Side-chain replacements in a minibinder against a Jannaschia VapC toxin

The target was a VapC family toxin of a type II toxin-antitoxin system from Jannaschia.

Target sequence: MTACVIDSSAILTFVFGEAGSDAVSDWLDRGAAASTVILQEVATKLRQRGFTPEDAAETIDVLGLTVADHTLPLALVAADLYAGTRALGLSHGDRSCLALAQAMGLPAVTADKAWSEVGEVVEVAVEQVR

Starting binder sequence: SLKEKLRAILRDIEEAIREAEAYAQNGSLNAEERAYGNSLRSKMYRIRGRVEEELAKPSSPAFFVDWLAIRVGFLARRLQKLKEAVAERLRQ

All structures, and whether each change strengthened or weakened binding, were predicted by computation and never checked by measurement.

The first design made the replacement F64→I in helix 3 of the starting binder, where the phenylalanine lay against target F51 and D55. Predicted recognition of the target was poorer than in the starting design. The isoleucine only grazed D55 and no longer reached F51, although binder F63 picked up target G50. In this setting the shorter, branched side chain probably could not cover the same surface as the ring. F64 was kept.

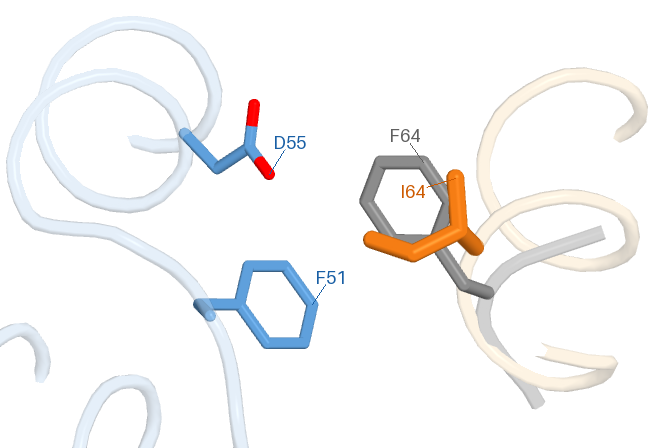
F64→I beside target F51 and D55, with the old side chain in gray, the new one in orange and target residues in blue. These views use one predicted model apiece and draw its polar contacts as dashes; some don't hold up in repeat predictions, and the text doesn't count them.

F64→D put an acid in place of the same ring next to target F51 and D55. It was predicted to hurt binding severely. The aspartate made only glancing contact with target F16, while binder R71 gained packing on target V62. Besides giving up the ring's contacts, the replacement brought a negative charge near acidic D55, which may explain the larger penalty. The starting design remained the best so far.

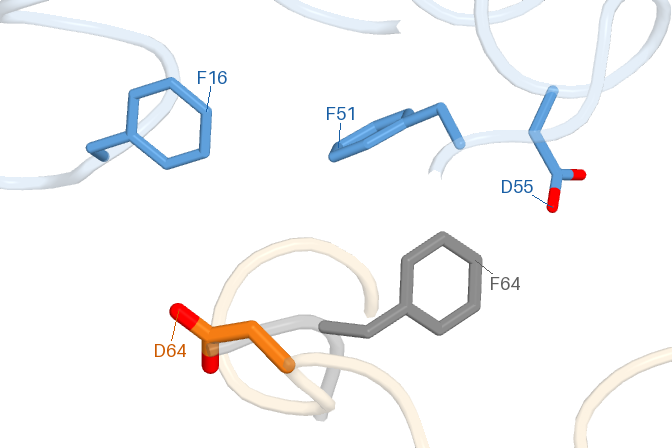
F64→D with target F16, F51 and D55.

K81→L changed a lysine farther along helix 3 that rested against target D29. Computed binding improved, and this became the best design so far. The leucine still lay against D29, and binder R78 now packed there too. Hydrogen bonds from binder R77 to target S25 and from R78 to the backbone of target L28 disappeared. Nonpolar packing, or leucine's preference for helices, may have been worth more here than a positive charge.

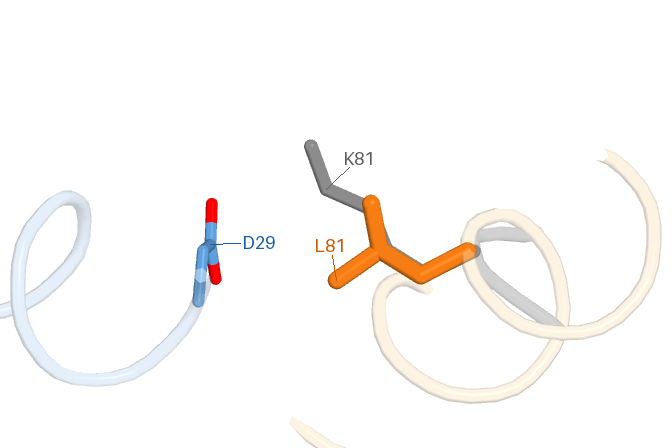
K81→L with target D29.

With L81 in place, R71→M replaced a helix 3 arginine that formed a salt bridge with target E58. The modelled interaction benefited, and the design carrying K81→L/R71→M became the best so far. The methionine settled against target T59 and V62. In helix 2, binder R46, I47 and R50 gained packing on target E58, V62 and D55, respectively. Binder F64 lost target D55, and binder W67 lost target F14 and V15. A flexible nonpolar side chain probably suited this patch and let helix 2 sit closer.

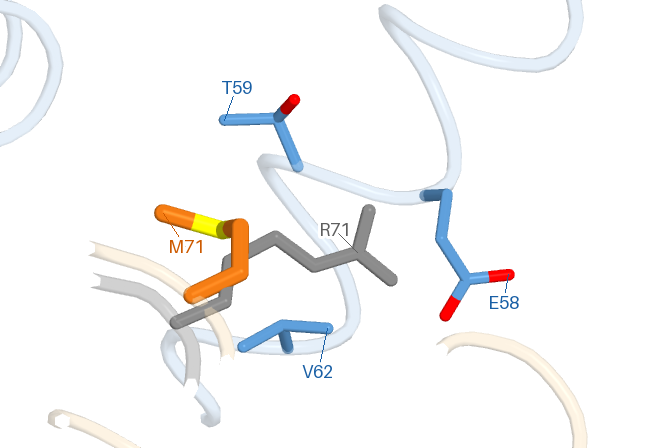
R71→M with target E58, T59 and V62.

S60→T altered a binder loop residue that had no lasting contact with the target. The variant showed essentially no change in predicted affinity from the best design so far. The threonine also stayed clear of the target, so its extra methyl group presumably had nothing to act on. It was not carried forward.

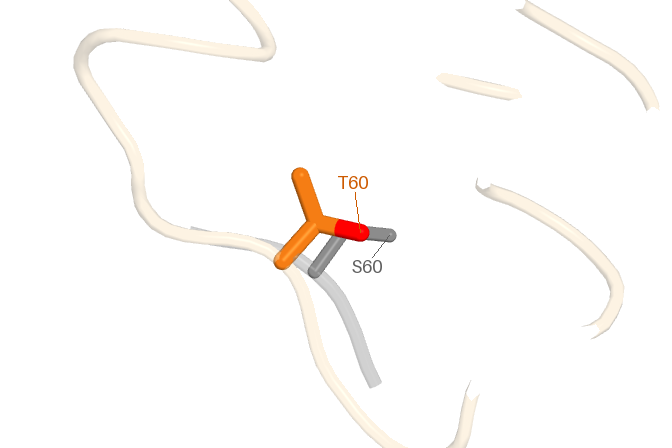
S60→T, with no target residue near enough to be drawn.

R46→A shortened a helix 2 arginine that lay along target E58 and formed salt bridges with E58 and D61. In this variant, predicted recognition of the target was poorer than in the best design so far. The alanine scarcely reached E58 and could pair with neither acid. The loss of that charge pairing was the likely cost, and R46 stayed.

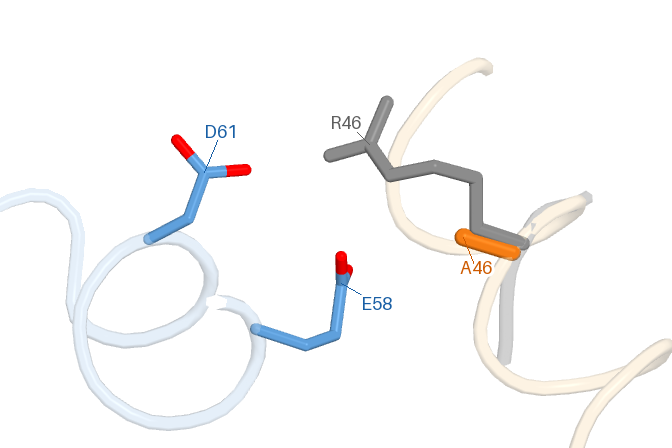
R46→A with target E58 and D61.

F64→N replaced a binder phenylalanine that by now touched only target F51. It left computed binding about the same and was not adopted. The asparagine made no consistent target contact, and binder W67 lost its hydrogen bond to target T59. The isoleucine and aspartate replacements had been made in the starting design, where F64 also touched target D55, so the ring may have mattered less once M71 was present. Because the backgrounds differed, this did not show that asparagine was the better substitute.

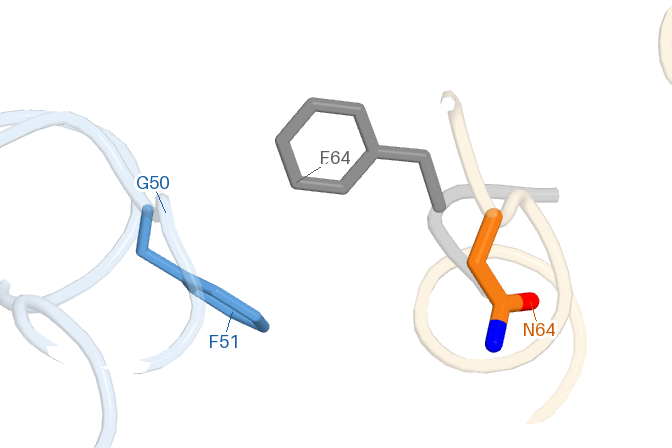
F64→N with target G50 and F51.

E15→R reversed the charge of a helix 1 residue that had no stable contact with the target. Predicted binding was preserved at about the level of the best design so far. The arginine found no partner on the target either, and was probably too far from its acidic residues to matter. Binder E15 was retained.

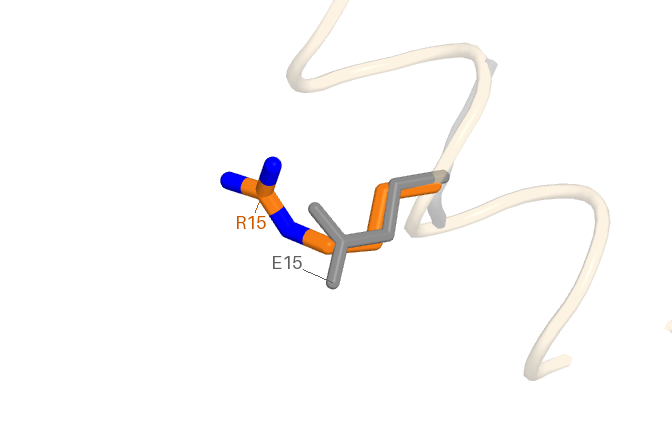
E15→R, with no target residue close enough to show.

L81→R put an arginine where the binder's leucine rested against target D29. The modelled interaction suffered. The arginine kept the packing and added a salt bridge to D29. Binder R77 hydrogen-bonded to target S25 and binder R78 to the backbone of target L28 and L63, while binder K43 lost target V62. These mostly added contacts did not explain the result. Since lysine had also fared worse than leucine, another positive charge beside R77 and R78 may have been unfavorable. L81 stayed.

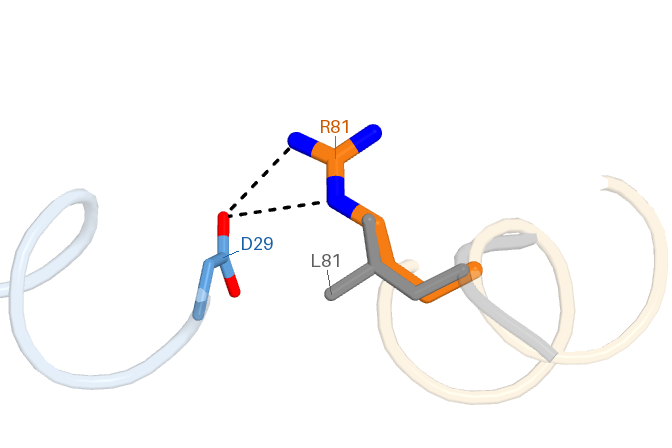
L81→R with target D29.

R50→A trimmed a helix 2 arginine that both lay against target D55 and formed a salt bridge with it. Set against the best design so far, the variant showed a loss in predicted affinity. The alanine had no lasting contact with the target, which suggested that the long, positive side chain was needed to engage D55. The replacement was dropped.

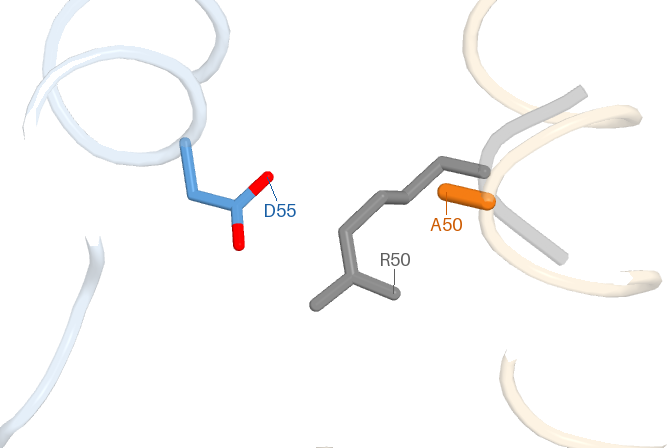
R50→A with target D55.

F74→W enlarged a helix 3 ring that sat among target F14, L28, V62 and L63. Computed recognition of the target was poorer than in the best design so far. The tryptophan touched the same residues and added a hydrogen bond to the backbone of V62, so the contacts alone did not account for the decline. The larger ring may have fitted this hydrophobic pocket less comfortably. F74 was kept.

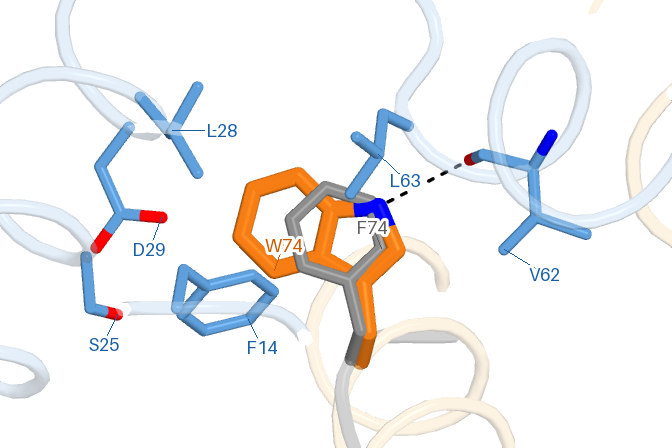
F74→W with target F14, S25, L28, D29, V62 and L63.

F74→N exchanged that ring, nestled against target F14, L28, V62 and L63, for a small amide. It was predicted to hurt binding greatly. The asparagine packed only against F14 and hydrogen-bonded to the backbone of V62. Binder R50 also lost its packing on target D55, and binder I70 lost target F16. A short polar group probably left much of the nonpolar pocket empty, and the design was set aside.

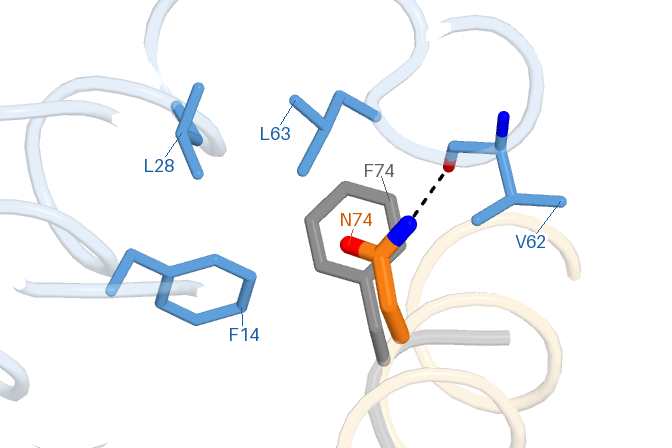
F74→N with target F14, L28, V62 and L63.

F74→Y added a hydroxyl to the ring lying against target F14, L28, V62 and L63. Modelled binding was roughly preserved. The tyrosine kept that packing and hydrogen-bonded to the backbone of L63. Binder R78 gained a hydrogen bond to the backbone of target L28 but lost its salt bridge with target D29. The six-membered ring apparently maintained the fit, while the polar changes may have cancelled out. With no clear gain, F74 remained.

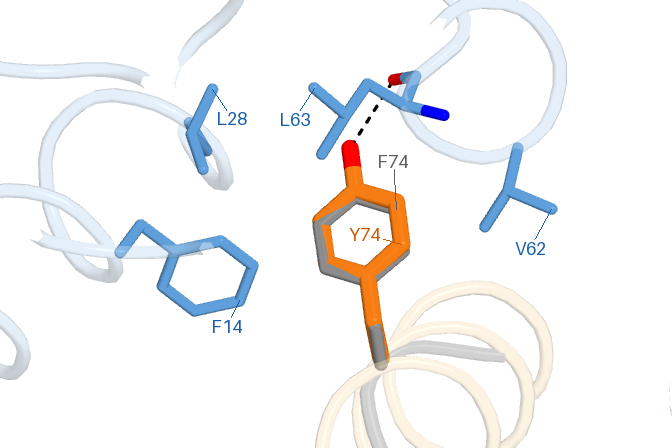
F74→Y with target F14, L28, V62 and L63.

F63→W enlarged a phenylalanine near the start of helix 3 that leaned on target F51. The predicted interaction suffered relative to the best design so far. The tryptophan touched target R49 as well as F51, binder F64 shifted from target F51 to D55, and binder W67 gained packing on target T59. The extra bulk may have disturbed the arrangement of rings around F51. The replacement was not kept.

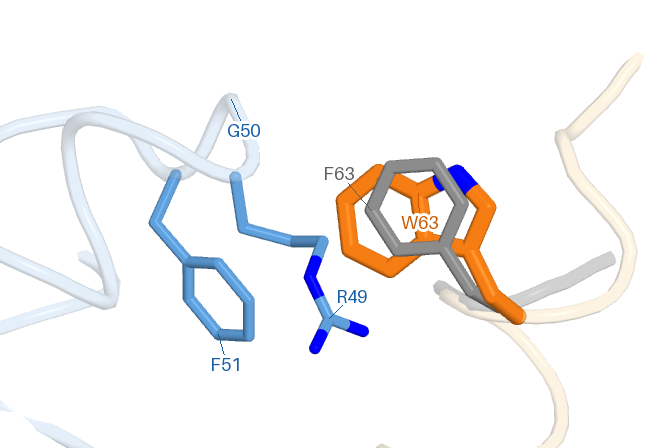
F63→W with target R49, G50 and F51.

R50→S put a small polar residue in place of the binder arginine paired with target D55. The variant showed a loss in computed affinity. The serine made no stable target contact. Binder F64 and W67 gained packing on target D55 and T59, respectively, and binder I70 lost target F16. Like alanine, serine probably lacked both the reach and the charge to hold D55, and R50 stayed.

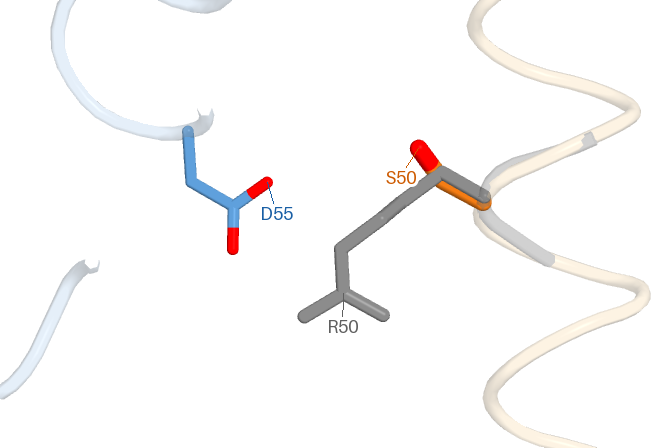
R50→S with target D55.

R50→E reversed the charge on the binder's side of the same salt bridge with target D55. Predicted recognition of the target was far poorer than in the best design so far. The glutamate placed its negative charge close to D55. Binder F64 moved from target F51 to D55, and binder W67 traded packing on D55 for target T59. Repulsion on top of the lost salt bridge would explain why this fared worse than alanine or serine. It was discarded.

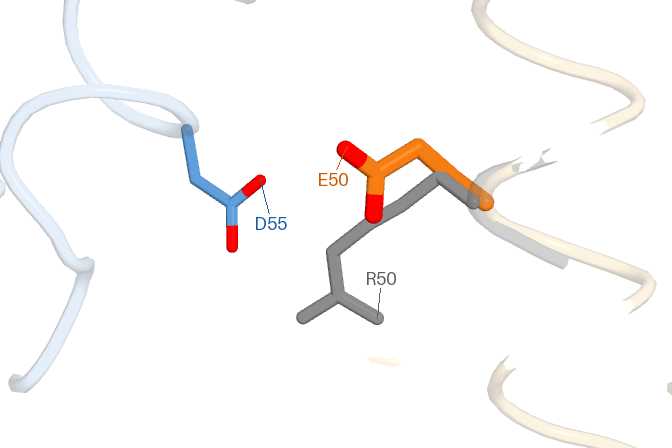
R50→E with target D55.

F63→D replaced the binder ring resting on target F51 with a short acid. It was predicted to hurt binding badly. The aspartate formed a salt bridge with target R49 but no longer touched F51, and binder W67 shifted its packing from target D55 to T59. The new charge pair was apparently a poor exchange for contact between aromatic rings. F63 was retained.

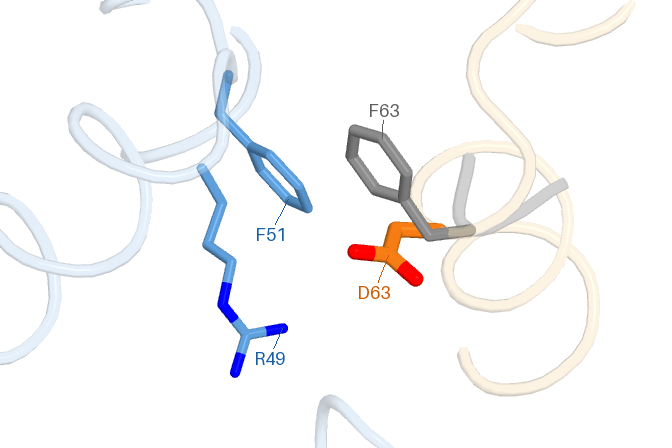
F63→D with target R49 and F51.

M71→D introduced an acid where the binder's methionine lay against target T59 and V62. Computed binding was strongly impaired. The variant could not be placed on the target with confidence, so its contacts were unknown. Plausibly, the aspartate gave up nonpolar packing and brought a negative charge close to target E58, the partner of the original arginine. M71 stayed.

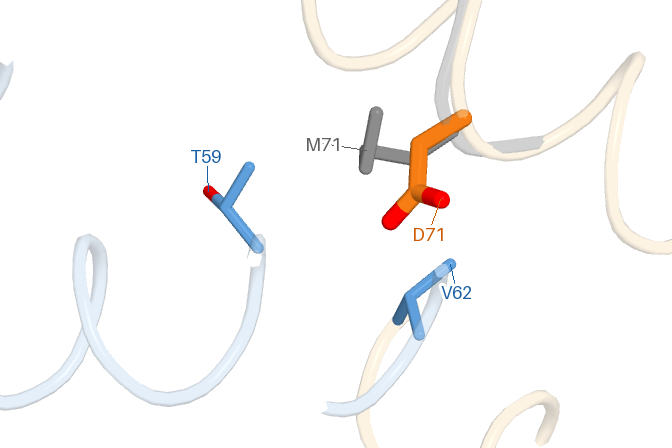
M71→D, laid onto the pose of the earlier design, with target T59 and V62.

F74→I put a branched aliphatic side chain in place of the binder ring among target F14, L28, V62 and L63. The modelled interaction suffered heavily. The isoleucine reached F14 and L63 but lost L28 and V62. Binder K43 lost target V62 and binder I70 lost target F16, although binder R78 gained a hydrogen bond to the backbone of target L28. Hydrophobicity alone seemed insufficient without the reach and flat shape of a ring, and F74 was kept.

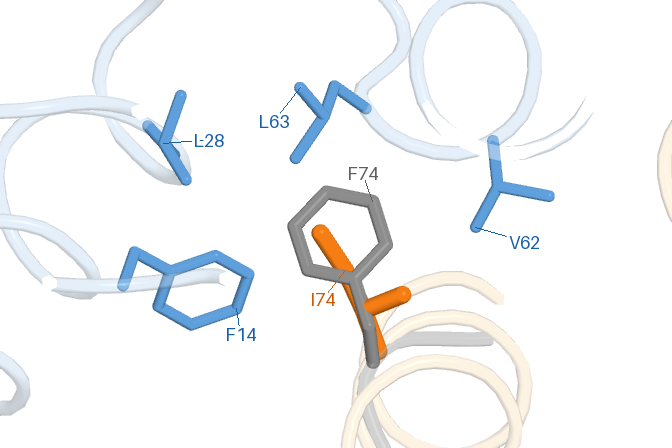
F74→I with target F14, L28, V62 and L63.

The best design overall carried R71→M/K81→L. It was predicted to bind far better than the starting design, and its interface was modelled with confidence.

Final binder sequence: SLKEKLRAILRDIEEAIREAEAYAQNGSLNAEERAYGNSLRSKMYRIRGRVEEELAKPSSPAFFVDWLAIMVGFLARRLQLLKEAVAERLRQ

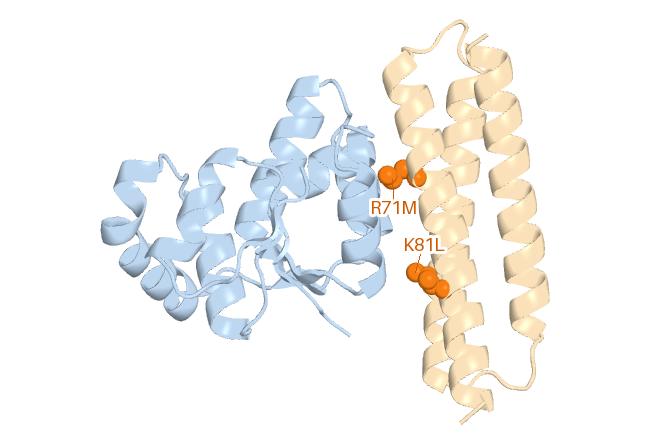
The whole final complex, with the target in pale blue, the binder in pale orange and the side chains from R71→M/K81→L as orange spheres.

The predictions favored a binder that laid a largely nonpolar face of helix 3 against the target. Binder position 74 needed a six-membered aromatic ring, phenylalanine or tyrosine, for the pocket formed by target F14, L28, V62 and L63. Binder position 63 did best as phenylalanine against target F51. Methionine was preferred at binder position 71, over target T59 and V62, and leucine at position 81, beside target D29. On helix 2, the predictions favored arginines at positions 46 and 50, the former paired with target E58 and D61 and the latter with target D55. Binder K43, I47, W67, I70, L75, R77 and R78 also lined the final interface, but were never varied.

The predictions weighed most heavily against acids at binder positions 50, 63, 64 and 71, and against asparagine or isoleucine at 74. They also disfavored tryptophan at 63 or 74 and short side chains at 46 or 50. Position 64 preferred phenylalanine in the starting design but tolerated asparagine once M71 and L81 were present, and the replacements at 15 and 60, away from the target, made little difference. A new salt bridge or hydrogen bond was no guarantee of better predicted binding. The favored designs kept well-fitting nonpolar side chains on the target's hydrophobic surface and arginines facing the acidic stretch beside it.